A tryptophan stands on one of the target's helices, a turn away from a pair of neighbouring cysteines. The target is a Clostridia protein of the ArsD arsenic metallochaperone family, or possibly one domain of it, and the binder is a helical minibinder of 77 residues.

Target sequence: MEAKKDNSEIVVYENNDEVADSIELRRFNKLCKILESKNICIKRYSFVEDREQFRQNKDLWHLICCAGIDMLPATYVNGKIEKIEGYPTKKDIYRWMSDV

Starting binder: PSFLERLLRMSAEDGMSALIQAFLDRADELKRKLESGEISEEEYRELRREAFRELRAVQAELMRAERERRLRRSARQ

This is the structural model for those sequences.
Amino acid sequence: MEAKKDNSEIVVYENNDEVADSIELRRFNKLCKILESKNICIKRYSFVEDREQFRQNKDLWHLICCAGIDMLPATYVNGKIEKIEGYPTKKDIYRWMSDV
Amino acid sequence: PSFLERLLRMSAEDGMSALIQAFLDRADELKRKLESGEISEEEYRELRREAFRELRAVQAELMRAERERRLRRSARQ
Repeated sequence: MEAKKDNSEIVVYENNDEVADSIELRRFNKLCKILESKNICIKRYSFVEDREQFRQNKDLWHLICCAGIDMLPATYVNGKIEKIEGYPTKKDIYRWMSDV
Repeated sequence: PSFLERLLRMSAEDGMSALIQAFLDRADELKRKLESGEISEEEYRELRREAFRELRAVQAELMRAERERRLRRSARQ
């Protein structure tokens, strides 16, 4: 199980980094820095700044149009949606890495 | 007809898609003004924030209207 953790692709699609500062965003930023020091890279795409990456994910784009912008942040793991309406926690990340 | 009225005439998904595209177009317009120097970086952030608040306000209206339509359909069945 441990040998596969480094190959997990975790992608977080964020609705807006222009909205009011949030505790969840600050926590996730700190988590990403810790994970980076452990050579665990979380990809992050901003709704406005990375719209090409959003549109490449047709499943996500459809979901946003159906549920509205507040379904973000949304997390995909190896191409499958695993979380909406919140940033991943440390527990989420390690669970997904062990499940892959 | 107003922008909201036009969106309400569409399907819920199409109306939301059109609303989102309008916000992205506005964000692009604001970015161009920033790059040309017409607005400052502080003005850009404030106007972007205002545009996003407007997106959420209109989204709430679209979602309310869709909820009402679903309730009327359920009551007829």

That tryptophan is Trp61. With Phe47 and Val48, it offers a nonpolar surface to the binder's second helix, bordered by Arg51 and Arg55. The binder's third helix faces the target's Gly68, Ile69 and Asp70.

Every structure and outcome here is computed, with no assay behind it. Each step is compared with the parent sequence, the best design so far, and its changes are kept only if it improves on that parent.

Step 1. Does the variant with E13Q, D28N, F52L and Q59L bind the target more tightly than the parent sequence does?

Prediction: No, far less tightly. No reliable bound arrangement emerges. In the parent, the binder's Glu13 hydrogen-bonds to the target's His62, Asp28 forms a salt bridge with Arg51, and Phe52 and Gln59 both meet Ile69. Removing charges, a ring and a polar amide together leaves the cause unresolved.

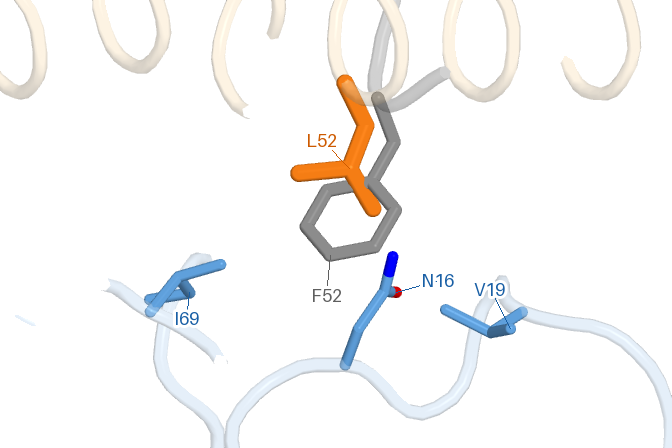
F52L, overlaid on the parent's pose near the target's Asn16, Val19 and Ile69, with the old side chain gray, the new one orange and target residues blue. Dashes in these pictures mark polar contacts in a single prediction; the text follows the consensus of the predictions, so the two can differ.

Step 2. Does Q59L alone weaken or strengthen binding?

Prediction: It weakens it greatly, again leaving no dependable pose. The binder's Gln59, on the third helix, rests against the target's Gly68 and hydrogen-bonds to the backbone of Ile69. Leucine is similar in size but cannot make that bond, which probably explains the loss. This change could account for step 1 by itself.

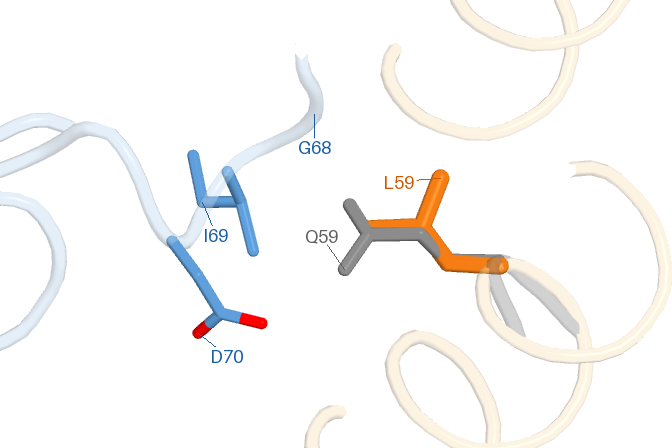
Q59L, overlaid on the parent's pose beside the target's Gly68, Ile69 and Asp70.

Step 3. Would L24F help or hurt the interaction?

Prediction: It would help. The binder's Leu24, on the second helix, lies against the target's Phe47, Val48 and Arg51. Phenylalanine keeps those partners and also reaches Trp61, so the larger ring seems to fill this aromatic patch better. The binder's Arg48 also gains contact with the target's Asp17. L24F joins the parent sequence.

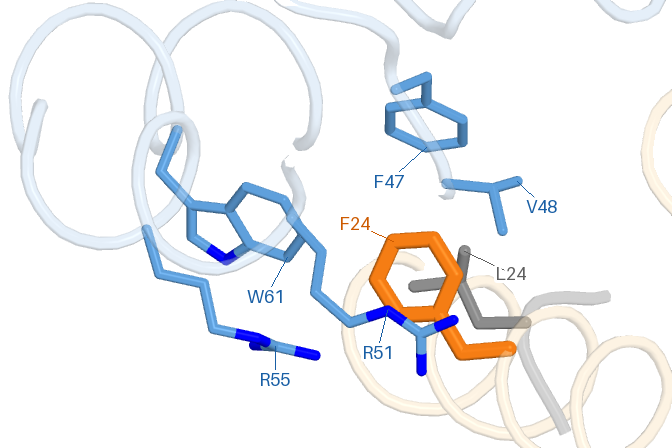
L24F among the target's Phe47, Val48, Arg51, Arg55 and Trp61.

Step 4. With A12E, M16L and Q21L, does the binder hold on more tightly?

Prediction: No, less tightly. Binder position 12 only grazes the target's Cys65 before and after, while Leu16 keeps methionine's contact with Cys65 and adds Ile64. Leu21 gives up glutamine's hydrogen bond to the target's Arg55, but the binder's Gln59 gains one to the backbone of Ile64. These mixed gains and losses point to no clear cause.

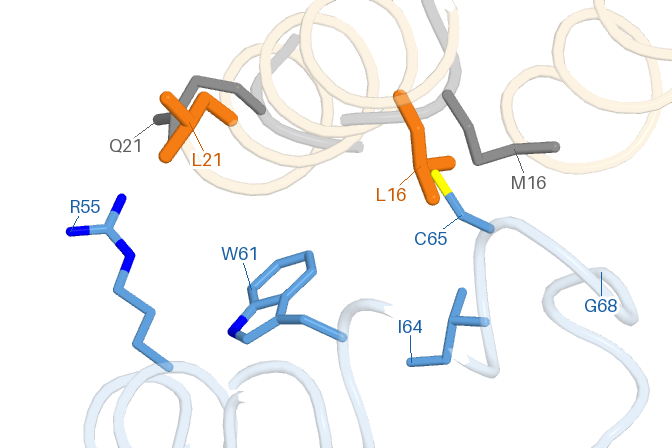
M16L and Q21L near the target's Arg55, Trp61, Ile64 and Cys65.

Step 5. Do A12V, I20V and F52T weaken or strengthen binding?

Prediction: They weaken it sharply. The binder's Val12 loses touch with the target, although Val20 still meets Phe47 and Trp61. Phe52 had spread across the target's Asn15, Asp17 and Ile69, whereas threonine reaches only Glu18. The binder's Phe24 also leaves the target's Val48. Smaller side chains at 20 and 52 may loosen the fit of both helices.

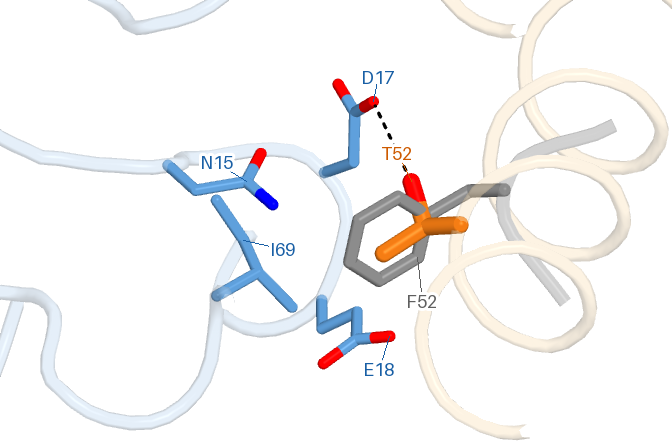
F52T beside the target's Asn15, Asp17, Glu18 and Ile69.

Step 6. Would F24R, F52W and M63F help or hurt?

Prediction: They would hurt badly, and the binder finds no convincing placement. Arginine replaces the ring that lay against the target's Phe47 and Trp61, bringing positive charge near Arg51. That is a plausible cause, but the bulkier Trp52 by the target's Ile69 and Phe63 by its Ala67 arrive at the same time.

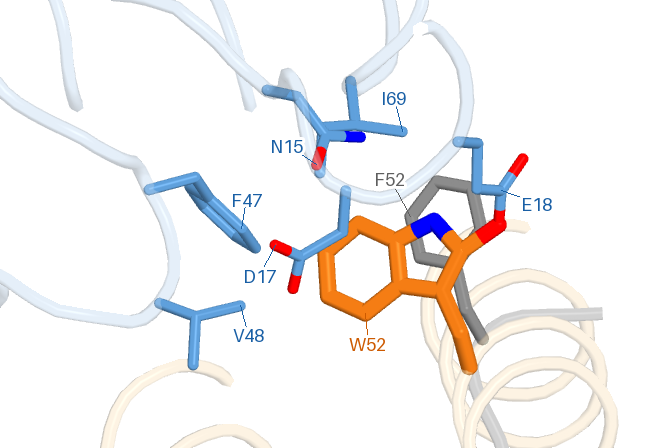
F52W with the target's Asn15, Asp17, Glu18, Phe47, Val48 and Ile69.

Step 7. Does the I20K variant bind more tightly than its parent?

Prediction: No, much less tightly, with no trustworthy pose. The binder's Ile20 nestles against the target's Phe47 and Trp61. Lysine would put a charge against these rings, where shedding its surrounding water is likely to be costly.

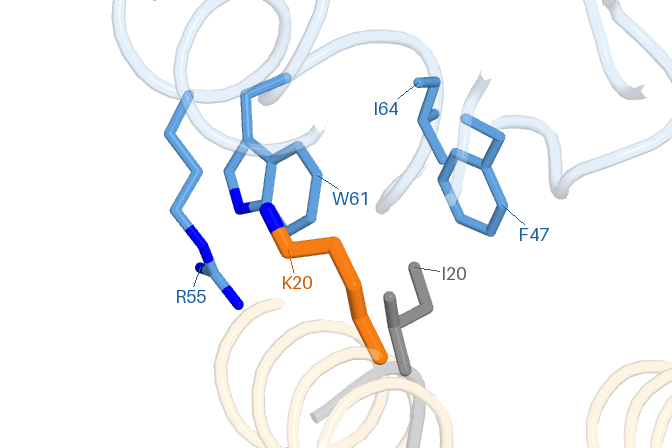
I20K, overlaid on the parent's pose near the target's Phe47, Arg55, Trp61 and Ile64.

Step 8. Do M16V, F23G, A27V and R56K weaken or strengthen binding?

Prediction: They weaken it greatly. The binder's Val16 still touches the target's Cys65, Val27 only brushes Val48 and Arg51, and Lys56 keeps arginine's salt bridge to Asp70 while adding one to Glu18. Gly23, however, loses phenylalanine's packing against the target's Phe47 and Val48, and glycine also tends to destabilize helices. It is the likeliest cause, though not tested alone.

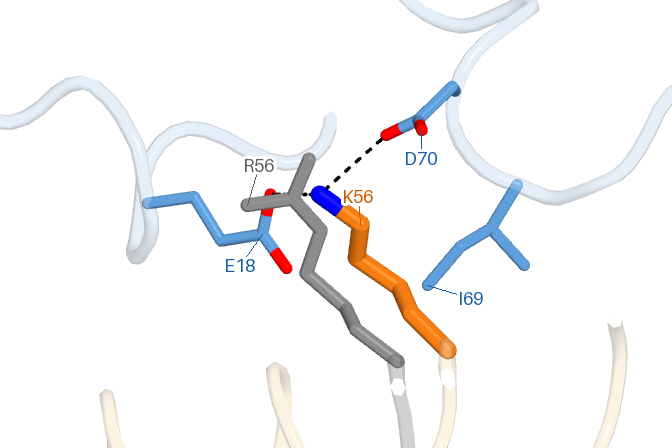
R56K beside the target's Glu18, Ile69 and Asp70.

Step 9. Would I20G help or hurt?

Prediction: It would hurt severely, leaving no credible complex. Glycine adds no charge, but it removes the side chain that met the target's Phe47 and Trp61. Together with I20K, this suggests that binder position 20 needs nonpolar bulk.

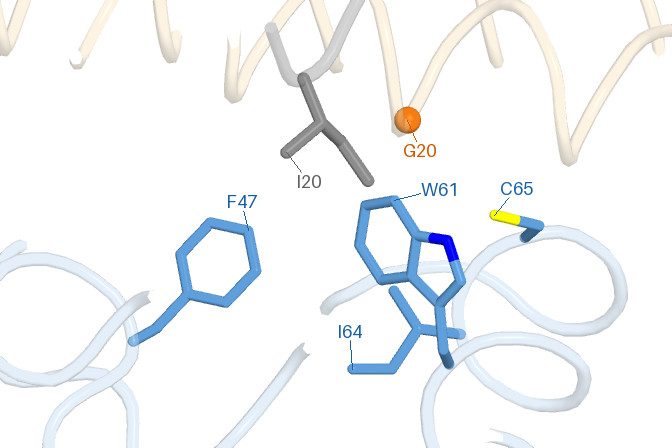
I20G with the target's Phe47, Trp61, Ile64 and Cys65.

Step 10. Does the variant with F24W, F52Y and M63F bind more tightly?

Prediction: Yes, more tightly. The binder's Trp24 keeps phenylalanine's partners, reaches the target's Arg55 and hydrogen-bonds to the backbone of Phe47. Tyr52 retains the ring's packing and adds hydrogen bonds to the target's Asn15 and Glu18. Phe63, late in the third helix, covers the target's Cys66, Ala67 and Gly68, where methionine met only Ala67. Any of these could outweigh the salt bridge lost between the binder's Arg48 and the target's Glu49. All three changes enter the parent sequence.

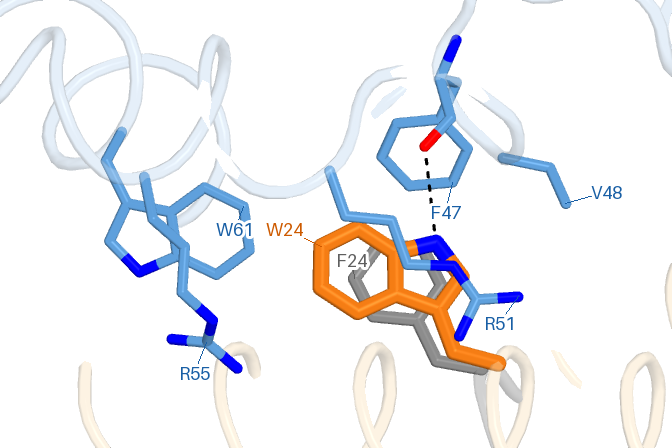
F24W among the target's Phe47, Val48, Arg51, Arg55 and Trp61.

Step 11. Do W24F, R48Q, Y52R and R56W weaken or strengthen binding?

Prediction: Neither; it stays about level. The binder's Phe24 and Arg52 lose their predecessors' hydrogen bonds, and Gln48 and Trp56 give up salt bridges to the target's Asp17 and Asp70. In exchange, Phe24 reaches the target's Phe54, Trp56 lies against Ile69 and Asp70, and the binder's Ser17 hydrogen-bonds to Trp61. Gains may offset losses. The parent stays.

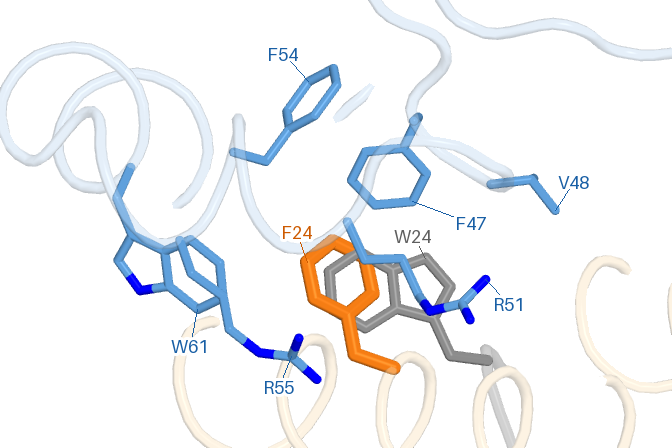
W24F with the target's Phe47, Val48, Arg51, Phe54, Arg55 and Trp61.

Step 12. Would S17P, Q21E, Y52M and E61Q help or hurt?

Prediction: They would hurt. The binder's Pro17 trades a hydrogen bond to the target's Arg55 for packing against Trp61 and Cys65, and may distort its helix. Glu21 turns a hydrogen bond with Arg55 into a salt bridge. Met52 touches the target's Phe47 and Ile69 but loses the bonds to Asn15 and Glu18. Binder position 61 stays outside the interface, while its Glu13 lets go of His62 and Cys65. The blame cannot be placed on one change.

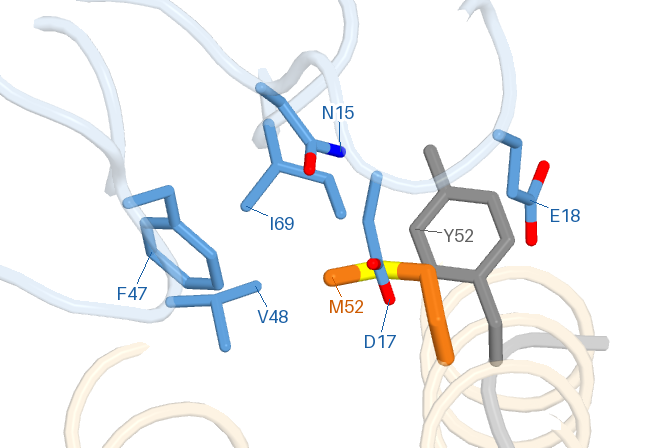
Y52M near the target's Asn15, Asp17, Glu18, Phe47 and Ile69.

Step 13. Do E13K, I20R and F23W make the binder hold more tightly?

Prediction: No, far less tightly. The binder's Lys13 abandons the target's His62 and Cys65, and Trp23 keeps Phe47 but loses Val48. Arg20 still touches the target's Trp61, but leaves Phe47 and brings its charge close to Arg55. Repulsion there would fit the result for I20K, although the other changes may contribute.

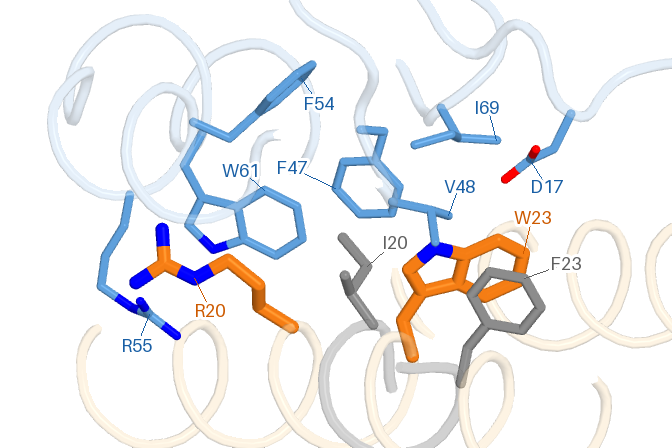
I20R and F23W near the target's Phe47, Val48, Arg55 and Trp61.

Step 14. Do S2T, S17N, Q21L and W24F weaken or strengthen binding?

Prediction: They strengthen it. Binder position 2, in a loop, makes no lasting contact either way. Asn17 hydrogen-bonds to the target's Trp61, where serine bonded to Arg55. Leu21 loses its predecessor's bond to Arg55, and Phe24 loses the backbone bond to Phe47 while still covering the aromatic patch. The binder's Glu13 gains contact with the target's Cys66. The contacts do not fully explain the improvement, but those lost bonds appear dispensable. All four changes pass into the parent sequence.

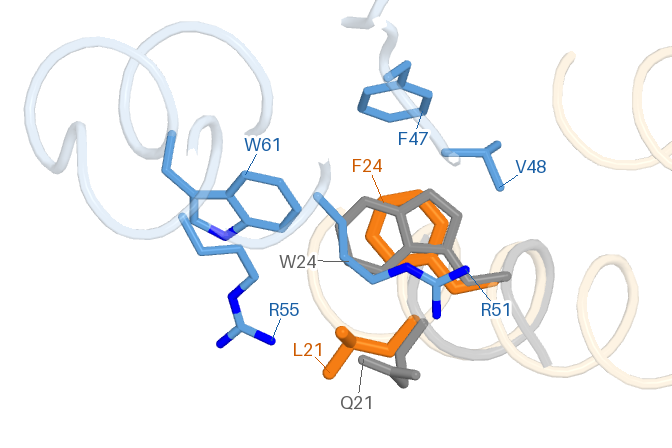
W24F and Q21L beside the target's Phe47, Val48, Arg51, Arg55 and Trp61.

Step 15. Would F23G, F24T and F63L help or hurt?

Prediction: They would hurt greatly, and no reliable pose remains. The binder's Phe23 and Phe24 covered the target's Phe47 and Val48, and its Phe63 covered Cys66 through Gly68. The smaller replacements probably leave too little packing surface, though their separate effects are unknown.

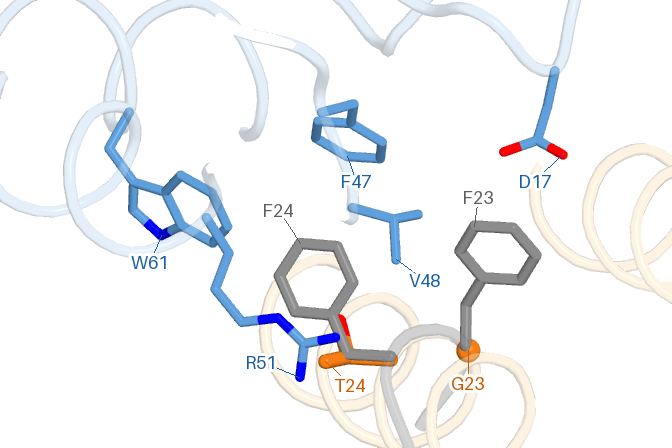
F24T and F23G, overlaid on the parent's pose near the target's Phe47, Val48, Arg51 and Trp61.

Step 16. Does the variant with A12G, I20L, R56K and Q59W bind more tightly?

Prediction: No, much less tightly. The binder's Gly12 loses a marginal contact with the target's Cys65, while Lys56 preserves the salt bridges to Glu18 and Asp70. Leu20 keeps the target's Trp61 but loses Phe47, hinting that shape matters as well as nonpolar character. Trp59 lies on the target's Ala67 and Gly68 without glutamine's bond to the Ile69 backbone, echoing Q59L, and the binder's Phe63 slips off Cys66 and Ala67.

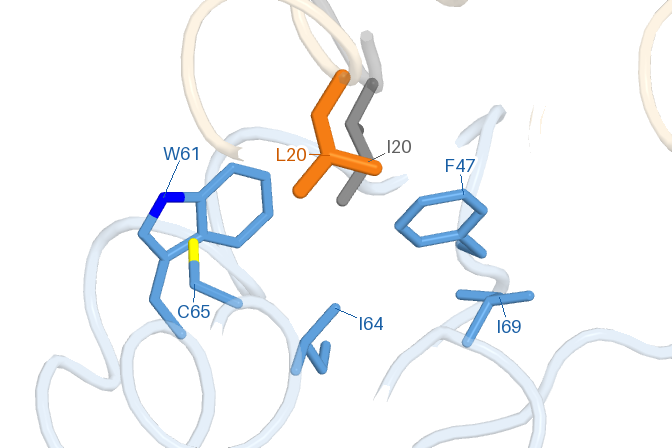
I20L with the target's Phe47, Trp61, Ile64, Cys65 and Ile69.

The best design overall comes from step 14. It carries S2T, S17N, Q21L, L24F, F52Y and M63F, and is predicted to bind far better than the start, with a confidently modelled interface.

Final binder: PTFLERLLRMSAEDGMNALILAFFDRADELKRKLESGEISEEEYRELRREAYRELRAVQAELFRAERERRLRRSARQ

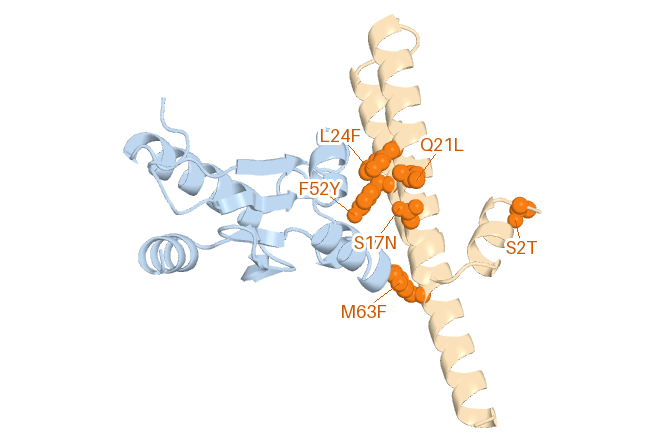
The whole final complex, with the target pale blue, the binder pale orange and the side chains that differ from the start as orange spheres.

So what does this target want? The predictions favor nonpolar cover for its Phe47, Val48 and Trp61: isoleucine at binder position 20, phenylalanine at 23, and phenylalanine or tryptophan at 24. They also favor glutamine at binder position 59, bonded to the backbone of the target's Ile69. Positions 20, 24 and 59 have the firmest evidence, because each was changed alone.

With support only from combined changes, the predictions favor the binder's Tyr52 by the target's Asn15 and Glu18, its Phe63 over Cys66 through Gly68, and its Asn17 by Trp61. Around the edge, the best design pairs its Glu13 with the target's His62, Asp28 with Arg51, Arg48 with Asp17, and Arg56 with Glu18 and Asp70, though the last two residues can be exchanged in combination at little predicted cost.

The predictions disfavor positive charge at binder positions 20 and 24, very small side chains at 20, 23 or 24, and replacements at 59 that give up the backbone hydrogen bond.